# Side-chain edits in a minibinder against a Paenibacillus LpdD-like protein

The starting design is a 65-residue minibinder that sits against the C-terminal helix and neighbouring surface of its target, an LpdD-like chaperone-like domain-containing protein from Paenibacillus. All structures and effects on binding described here are computed, and none has been tested by experiment.

Target sequence: MTKSFEEALTLEEIEIGRDTLIIIKGGDAHIGAVSIAYLTCHDPVTIDVETTSVPGHKEHLLSERFARHIAMQLLRTVTVVIGIHFDGLQRDEIDMIVRTTENMLEAYLAGKIRADFE

Starting design: NPKESIEELVKKVKKAYGLKSKKKFNPEKIKKKYPGFIKSLTLSIEEIKEKSPSSLKILKRFLEN

This is the structural model for those sequences.
Amino acid sequence: MTKSFEEALTLEEIEIGRDTLIIIKGGDAHIGAVSIAYLTCHDPVTIDVETTSVPGHKEHLLSERFARHIAMQLLRTVTVVIGIHFDGLQRDEIDMIVRTTENMLEAYLAGKIRADFE
Amino acid sequence: NPKESIEELVKKVKKAYGLKSKKKFNPEKIKKKYPGFIKSLTLSIEEIKEKSPSSLKILKRFLEN
Repeated sequence: MTKSFEEALTLEEIEIGRDTLIIIKGGDAHIGAVSIAYLTCHDPVTIDVETTSVPGHKEHLLSERFARHIAMQLLRTVTVVIGIHFDGLQRDEIDMIVRTTENMLEAYLAGKIRADFE
Repeated sequence: NPKESIEELVKKVKKAYGLKSKKKFNPEKIKKKYPGFIKSLTLSIEEIKEKSPSSLKILKRFLEN
């Protein structure tokens, strides 16, 4: 079960100049939410986020938080698209999926910052 | 002018956090990818902690690995 979620979830990046588009999908995926985060101020850093959700989907809770987090960490405009669907999930499986996507995001950030600096 | 370089910003962060990283980095690429860092070049570490803590977090993340 735990190994299946890790293998069933993917994170893809598409660069748009300096800015980035992140696609997180899993299972019988279809788009549930899109969030765009951008800087409105550099001193101090201020991030605004705009989110559109497909009715009946709850991915906006993740996409909004993730977009804000990535924009704060990379200091650029970031769009996050999330489409995750698995049938019959228990609460602990939902929590596991959330933690797995969070871990994927942190791995992405570490690699991105390294690439931007080297 | 010598105190306003990415190299000096990295040195300040290393000293402030006791980091000993010997990682190579590309100052011109960093300026291009993180234009907001330019304002941190003129700030003390204490000012950066207050005004731009994201800059410190990004630099620490790079330097700690």

The binder gathers Phe25, Ile30, Tyr34, Phe37, Ile58, Leu59 and Phe62 around the target's Phe117. From the binder's second helix, Lys29 and Lys33 rest against target Asp116, while Arg61, in the fourth helix, forms a salt bridge with target Glu106. Each trial edits the best design so far, called the current lead.

## Trial 1: K23L, K24M and K32M

Swapped into the current lead, K23L, K24M and K32M are predicted to impair binding severely. In the lead, loop residue Lys23 lies near the like-charged target Arg114, while Lys24 and Lys32 graze target Glu118 and Arg18, respectively. The variant cannot be placed reliably on the target, and such marginal contacts do not explain so large a loss.

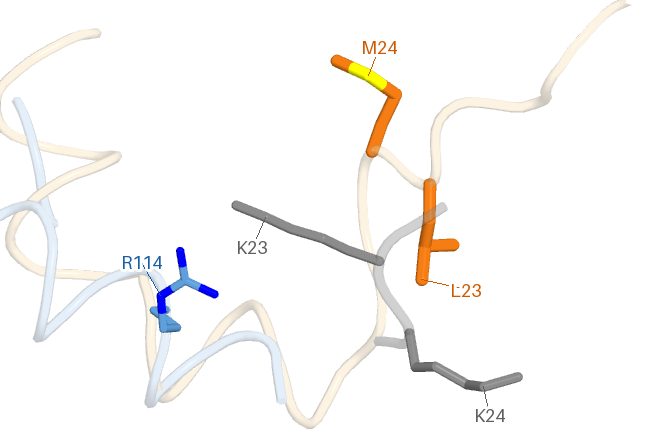
K24M and K23L are overlaid on the lead's pose near target Arg114, with old side chains in gray, new ones in orange and the target in blue. Throughout, dashed lines are the polar contacts of just the one model drawn; the text goes by what most predictions agree on, which may be fewer bonds.

## Trial 2: K39R, I58L and R61K

Introduced into the binder, K39R, I58L and R61K give a predicted affinity that is badly compromised. Binder Lys39 is peripheral, but Ile58 fits against target Gln73, Leu75, Ile113 and Phe117, and Arg61 lies along target Leu109 and Ile113. No dependable binding mode emerges. Leucine branches differently and lysine lacks arginine's flat guanidinium group, so shape may matter here even when hydrophobicity and charge are preserved.

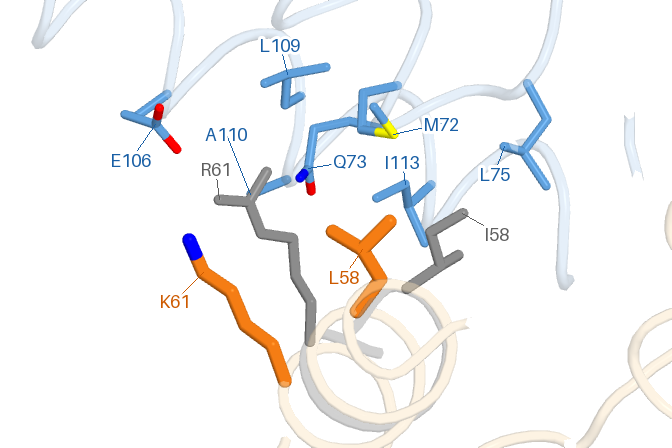
I58L and R61K are overlaid on the lead's pose beside target Gln73, Leu75, Glu106, Leu109 and Ile113.

## Trial 3: K32R and F62I

Against this target, the variant with K32R and F62I is predicted to be a far worse binder than the current lead. The lead's Lys32 hardly reaches the target, whereas Phe62 leans on target Arg114 and Phe117. The variant's placement is uncertain, but exchanging a broad aromatic ring for a smaller, branched side chain seems the likelier cause.

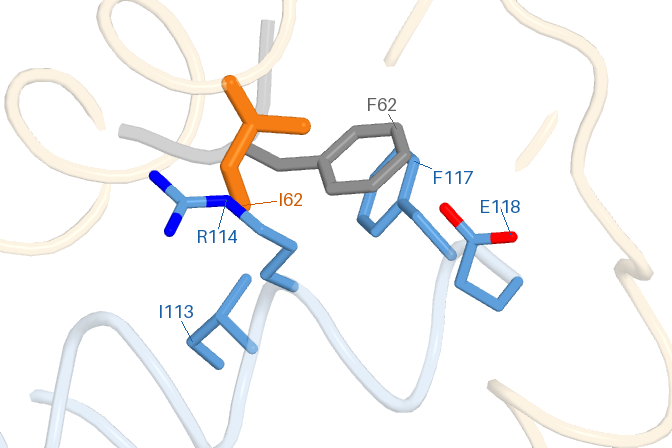
F62I is shown with target Ile113, Arg114, Phe117 and Glu118.

## Trial 4: K29Y and R61V

Placed in the current lead, K29Y and R61V are expected to weaken binding greatly. Binder Lys29 normally hydrogen-bonds to the backbone of target Ala115 and Glu118, where a positive charge suits the end of a helix. Tyrosine lacks that charge, and valine cannot reproduce the salt bridge to target Glu106. Either loss could explain why no convincing complex is modelled.

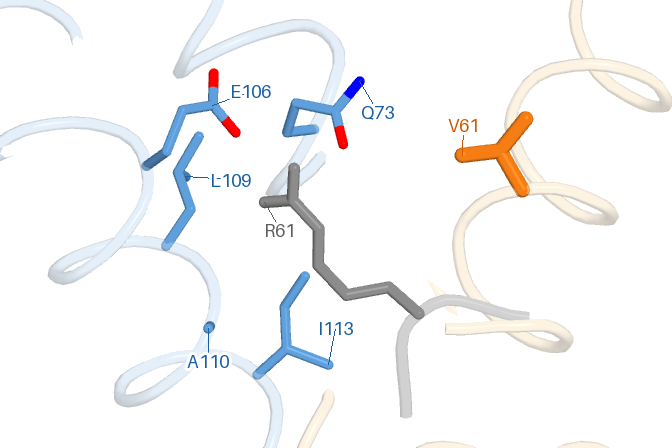
R61V is overlaid on the lead's pose near target Gln73, Glu106, Leu109 and Ile113.

## Trial 5: K23Y and I58H

With K23Y and I58H introduced, the binder's computed affinity is much reduced. The first edit removes a possible repulsion from target Arg114, but the second puts a polar ring where isoleucine meets target Leu75, Ile113 and Phe117. Histidine probably suits this oily patch poorly, although the model is too uncertain to show its contacts.

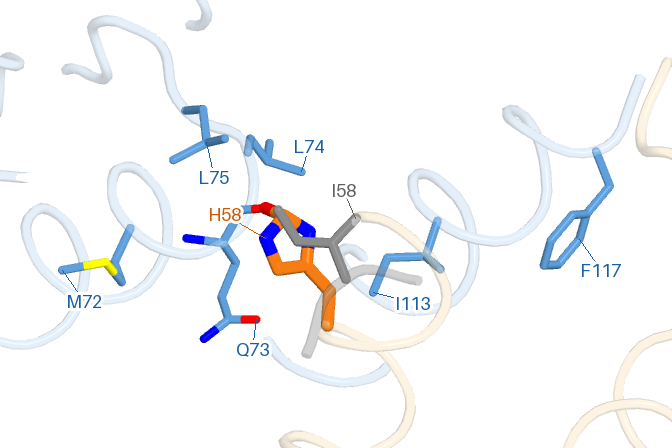
I58H is shown with target Gln73, Leu75, Ile113 and Phe117.

## Trial 6: K24R, Y34I and R61Y

The variant carrying K24R, Y34I and R61Y is modelled as a much poorer binder than the current lead. Binder Lys24 is marginal, but Tyr34 both touches target Leu74, Leu75 and Phe117 and hydrogen-bonds to target Arg76 and Asp116. An isoleucine side chain cannot do both jobs, and R61Y also removes the charge facing target Glu106. These losses plausibly leave the variant without a well-defined position.

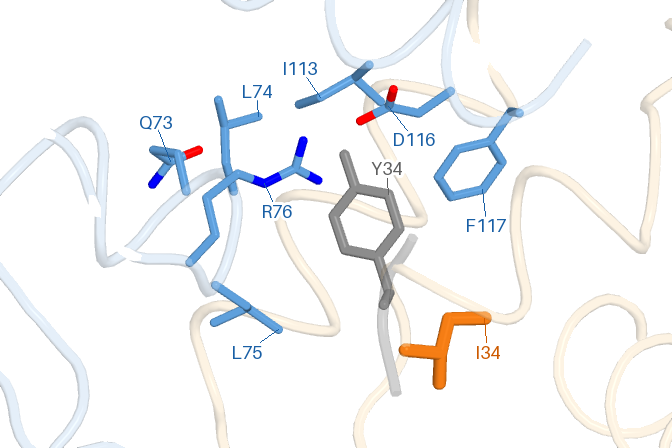
Y34I is overlaid on the lead's pose among target Leu74, Leu75, Arg76, Asp116 and Phe117.

## Trial 7: S54T and F62I

Swapped into the current lead, S54T and F62I sharply impair predicted binding. Threonine adds a methyl group where binder Ser54 meets target Met72, and the ring against target Phe117 disappears again. The complex is not reliably modelled. A second loss with F62I casts suspicion on that edit, though neither trial isolates it.

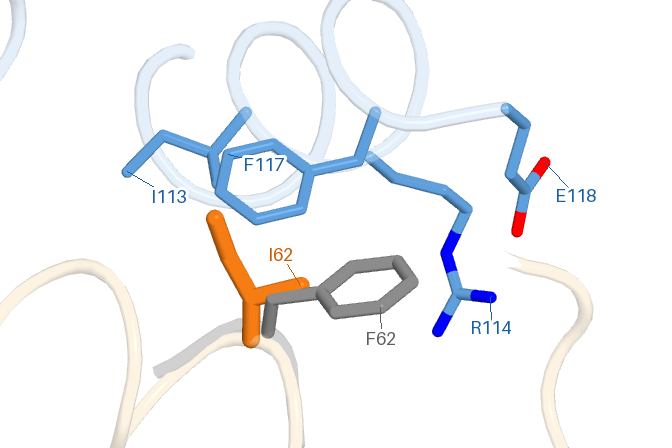
F62I is overlaid on the lead's pose beside target Ile113, Arg114, Phe117 and Glu118.

## Trial 8: K33L and F62I

Introduced together, K33L and F62I give an expected affinity far below that of the current lead. Binder Lys33 lies against target Asp116 and makes a backbone hydrogen bond to target Arg18. Leucine could retain the backbone bond but offers the aspartate no complementary charge. With no trustworthy placement, and with F62I also present, its own effect is unknown.

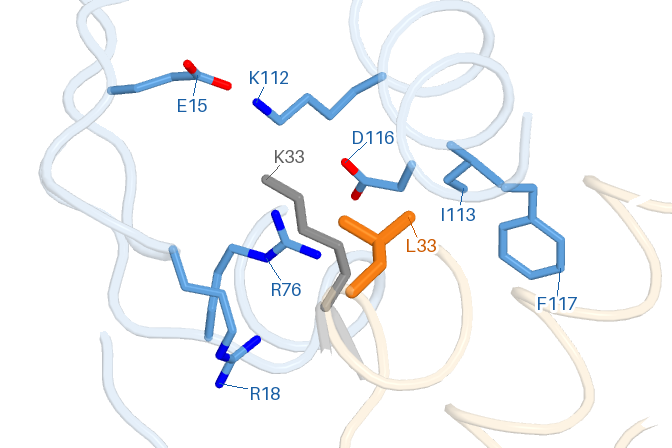
K33L is overlaid on the lead's pose near target Glu15, Arg18 and Asp116.

## Trial 9: K32R, K33R and N65Q

Against this target, the variant with K32R, K33R and N65Q is predicted to be a better binder than the current lead. Binder Arg33 keeps the backbone bond to target Arg18 and adds salt bridges to target Glu15 and Asp116, despite the nearby positive charges of target Arg76 and Lys112. Its broad guanidinium group may reach the acids more readily than lysine does.

At the binder's C-terminus, Asn65 only brushes target Arg114. Gln65, one methylene longer, hydrogen-bonds to it and to the backbone of target Ala110, against which it also rests. Binder position 32 remains marginal, and Lys23 is no longer close to target Arg114. The contacts point to positions 33 and 65 without separating their contributions. All three edits are carried forward.

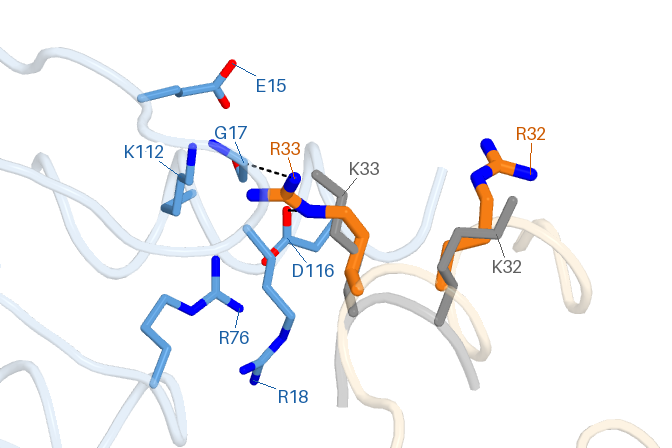
K33R and K32R are shown with target Glu15, Arg18, Arg76, Lys112 and Asp116.

## Trial 10: P53H and Q65I

Placed in the new lead, P53H and Q65I are predicted to damage binding heavily. Binder Pro53 only skims target Asp43, while Gln65 makes hydrogen bonds to target Ala110 and Arg114 that an isoleucine side chain cannot form. Losing the amide may contribute, as may replacing proline in the fourth helix, but the variant's arrangement is too uncertain to tell.

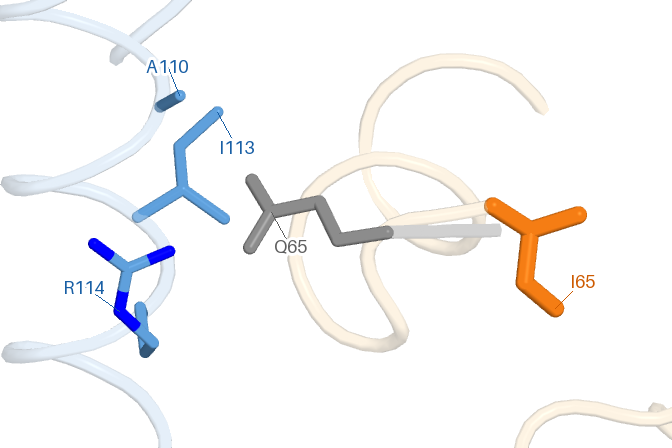
Q65I is overlaid on the lead's pose beside target Ala110, Ile113 and Arg114.

## Trial 11: R33G and I58L

Introduced into the binder, R33G and I58L leave its computed affinity greatly diminished. Gly33 retains the backbone bond to target Arg18 but, lacking a side chain, loses the salt bridges to target Glu15 and Asp116. Leu58 still meets target Ile113 and Phe117 but no longer Leu75. Elsewhere, binder Pro35 parts from target Arg18, and Gln65 loses its bond to target Arg114. The interface appears to loosen beyond the edited sites.

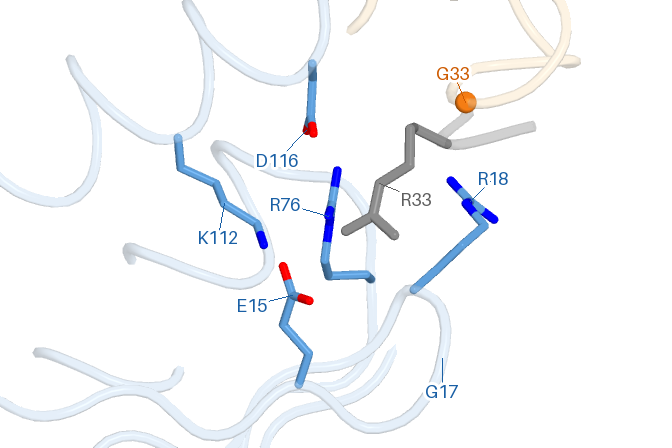
R33G is shown with target Glu15, Arg18, Arg76, Lys112 and Asp116.

## Trial 12: K51T and I58V

The variant with K51T and I58V is expected to be a far weaker binder than the current lead. Binder Lys51, in the third helix, scarcely reaches target Asp43. Valine shortens the side chain facing target Leu75, Ile113 and Phe117 by one carbon, and no secure placement is found. This suggests a closely fitted site, although an effect of K51T cannot be excluded.

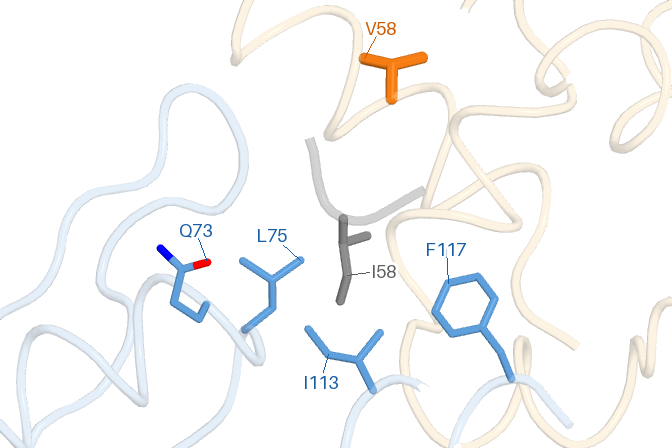
I58V is overlaid on the lead's pose among target Gln73, Leu75, Ile113 and Phe117.

## Trial 13: K29N and F62L

Swapped into the current lead, K29N and F62L strongly impair modelled binding. Asparagine is neutral and probably too short to replace lysine's bonds to the target backbone. Leucine, though hydrophobic, may not cover the surface that binder Phe62 now spans across target Ile113, Arg114, Phe117 and Glu118. The variant's own contacts cannot be assigned reliably.

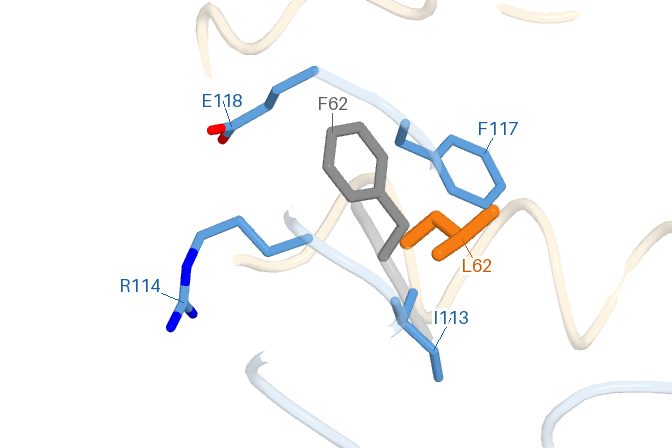
F62L is overlaid on the lead's pose beside target Ile113, Arg114, Phe117 and Glu118.

## Trial 14: K39E and L41K

Introduced into the binder, K39E and L41K give a predicted affinity that is improved. Neither loop position keeps a consistent contact with the target before or after, so direct contacts do not explain the gain. Reversing one charge and replacing leucine with lysine might influence the binder's own conformation, but this is conjecture. Both edits are carried forward.

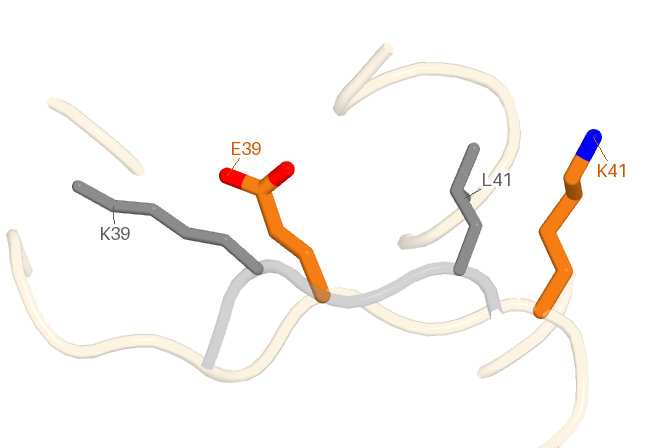
K39E and L41K are shown, with no target residue near enough to be drawn.

## Trial 15: K23E, R33N and Y34E

Against this target, the variant with K23E, R33N and Y34E is predicted to bind far worse than the current lead. Binder Lys23 only grazes target Glu118, but Arg33 and Tyr34 both engage target Asp116. The edits remove the positive partner of that aspartate and replace the neighbouring ring with an acid. Repulsion and lost packing could both explain the absence of a credible complex.

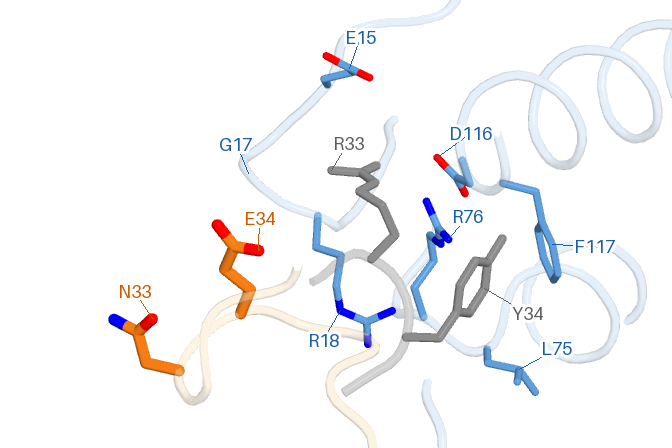
Y34E and R33N are overlaid on the lead's pose near target Leu75, Arg76, Asp116 and Phe117.

## Trial 16: K24Y and I30V

Placed in the current lead, K24Y and I30V are expected to reduce binding steeply. Binder Lys24 lies at the rim near target Glu118, whereas Ile30 helps enclose target Phe117. Valine may leave a gap in that enclosure, or tyrosine may disturb the rim. The poorly defined model cannot distinguish these possibilities.

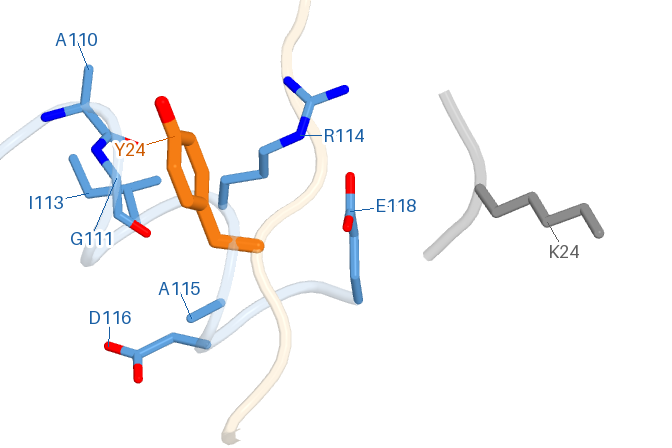
K24Y is overlaid on the lead's pose near target Arg114, Ala115, Asp116 and Glu118.

## Trial 17: R33Y and F62V

With R33Y and F62V introduced, the binder's predicted affinity is severely compromised. Tyrosine cannot keep the salt bridge to target Asp116, and valine offers much less surface to target Ile113 and Phe117 than phenylalanine does. The variant has no dependable placement, like every other that exchanges binder Phe62 for an aliphatic residue.

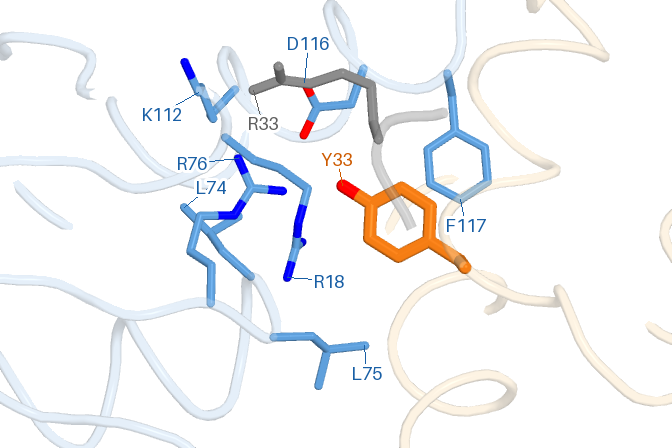
R33Y is overlaid on the lead's pose beside target Arg18, Arg76, Lys112 and Asp116.

## The design with K32R, K33R, K39E, L41K and N65Q

The best design overall comes from trial 14. Its interface is modelled with confidence, and it is predicted to bind far better than the starting design.

Final design: NPKESIEELVKKVKKAYGLKSKKKFNPEKIKRRYPGFIESKTLSIEEIKEKSPSSLKILKRFLEQ

In this model, binder Arg33 keeps its salt bridge to target Asp116 but not to Glu15, and Gln65 keeps its hydrogen bond to target Ala110 but not to Arg114. Binder Ser52, Pro53 and Ser54 now engage target Asp43, and Ser54 also bonds to the backbone of target His42.

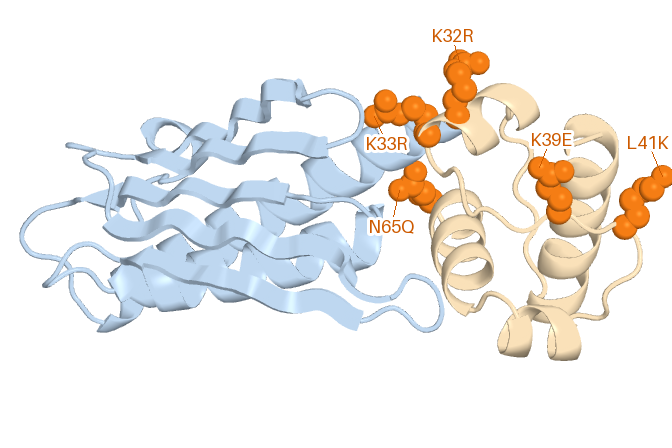
The whole final complex is shown with the target in pale blue, the binder in pale orange and side chains that differ from the start as orange spheres.

## What the target wants from a binder

The predictions favor a close hydrophobic fit around target Phe117 and Ile113, with isoleucine at binder positions 30 and 58, phenylalanine at 62, and a tyrosine at 34 that both packs and hydrogen-bonds. Binder Phe37 and Leu59 complete this cluster but are never edited. Around it, the models favor long polar side chains on the binder: Lys29 at the target's terminal backbone, Arg33 at Asp116, Arg61 at Glu106 and Gln65 at Ala110. Glu39 and Lys41 are favored as a pair, for reasons the contacts do not reveal.

Because every trial combines edits, these assignments remain inferences. Taken together, the predictions argue against shrinking or reshaping the binder's hydrophobic side chains, even conservatively, against placing polar or charged groups among them, and against giving up the positive charges at positions 29, 33 and 61.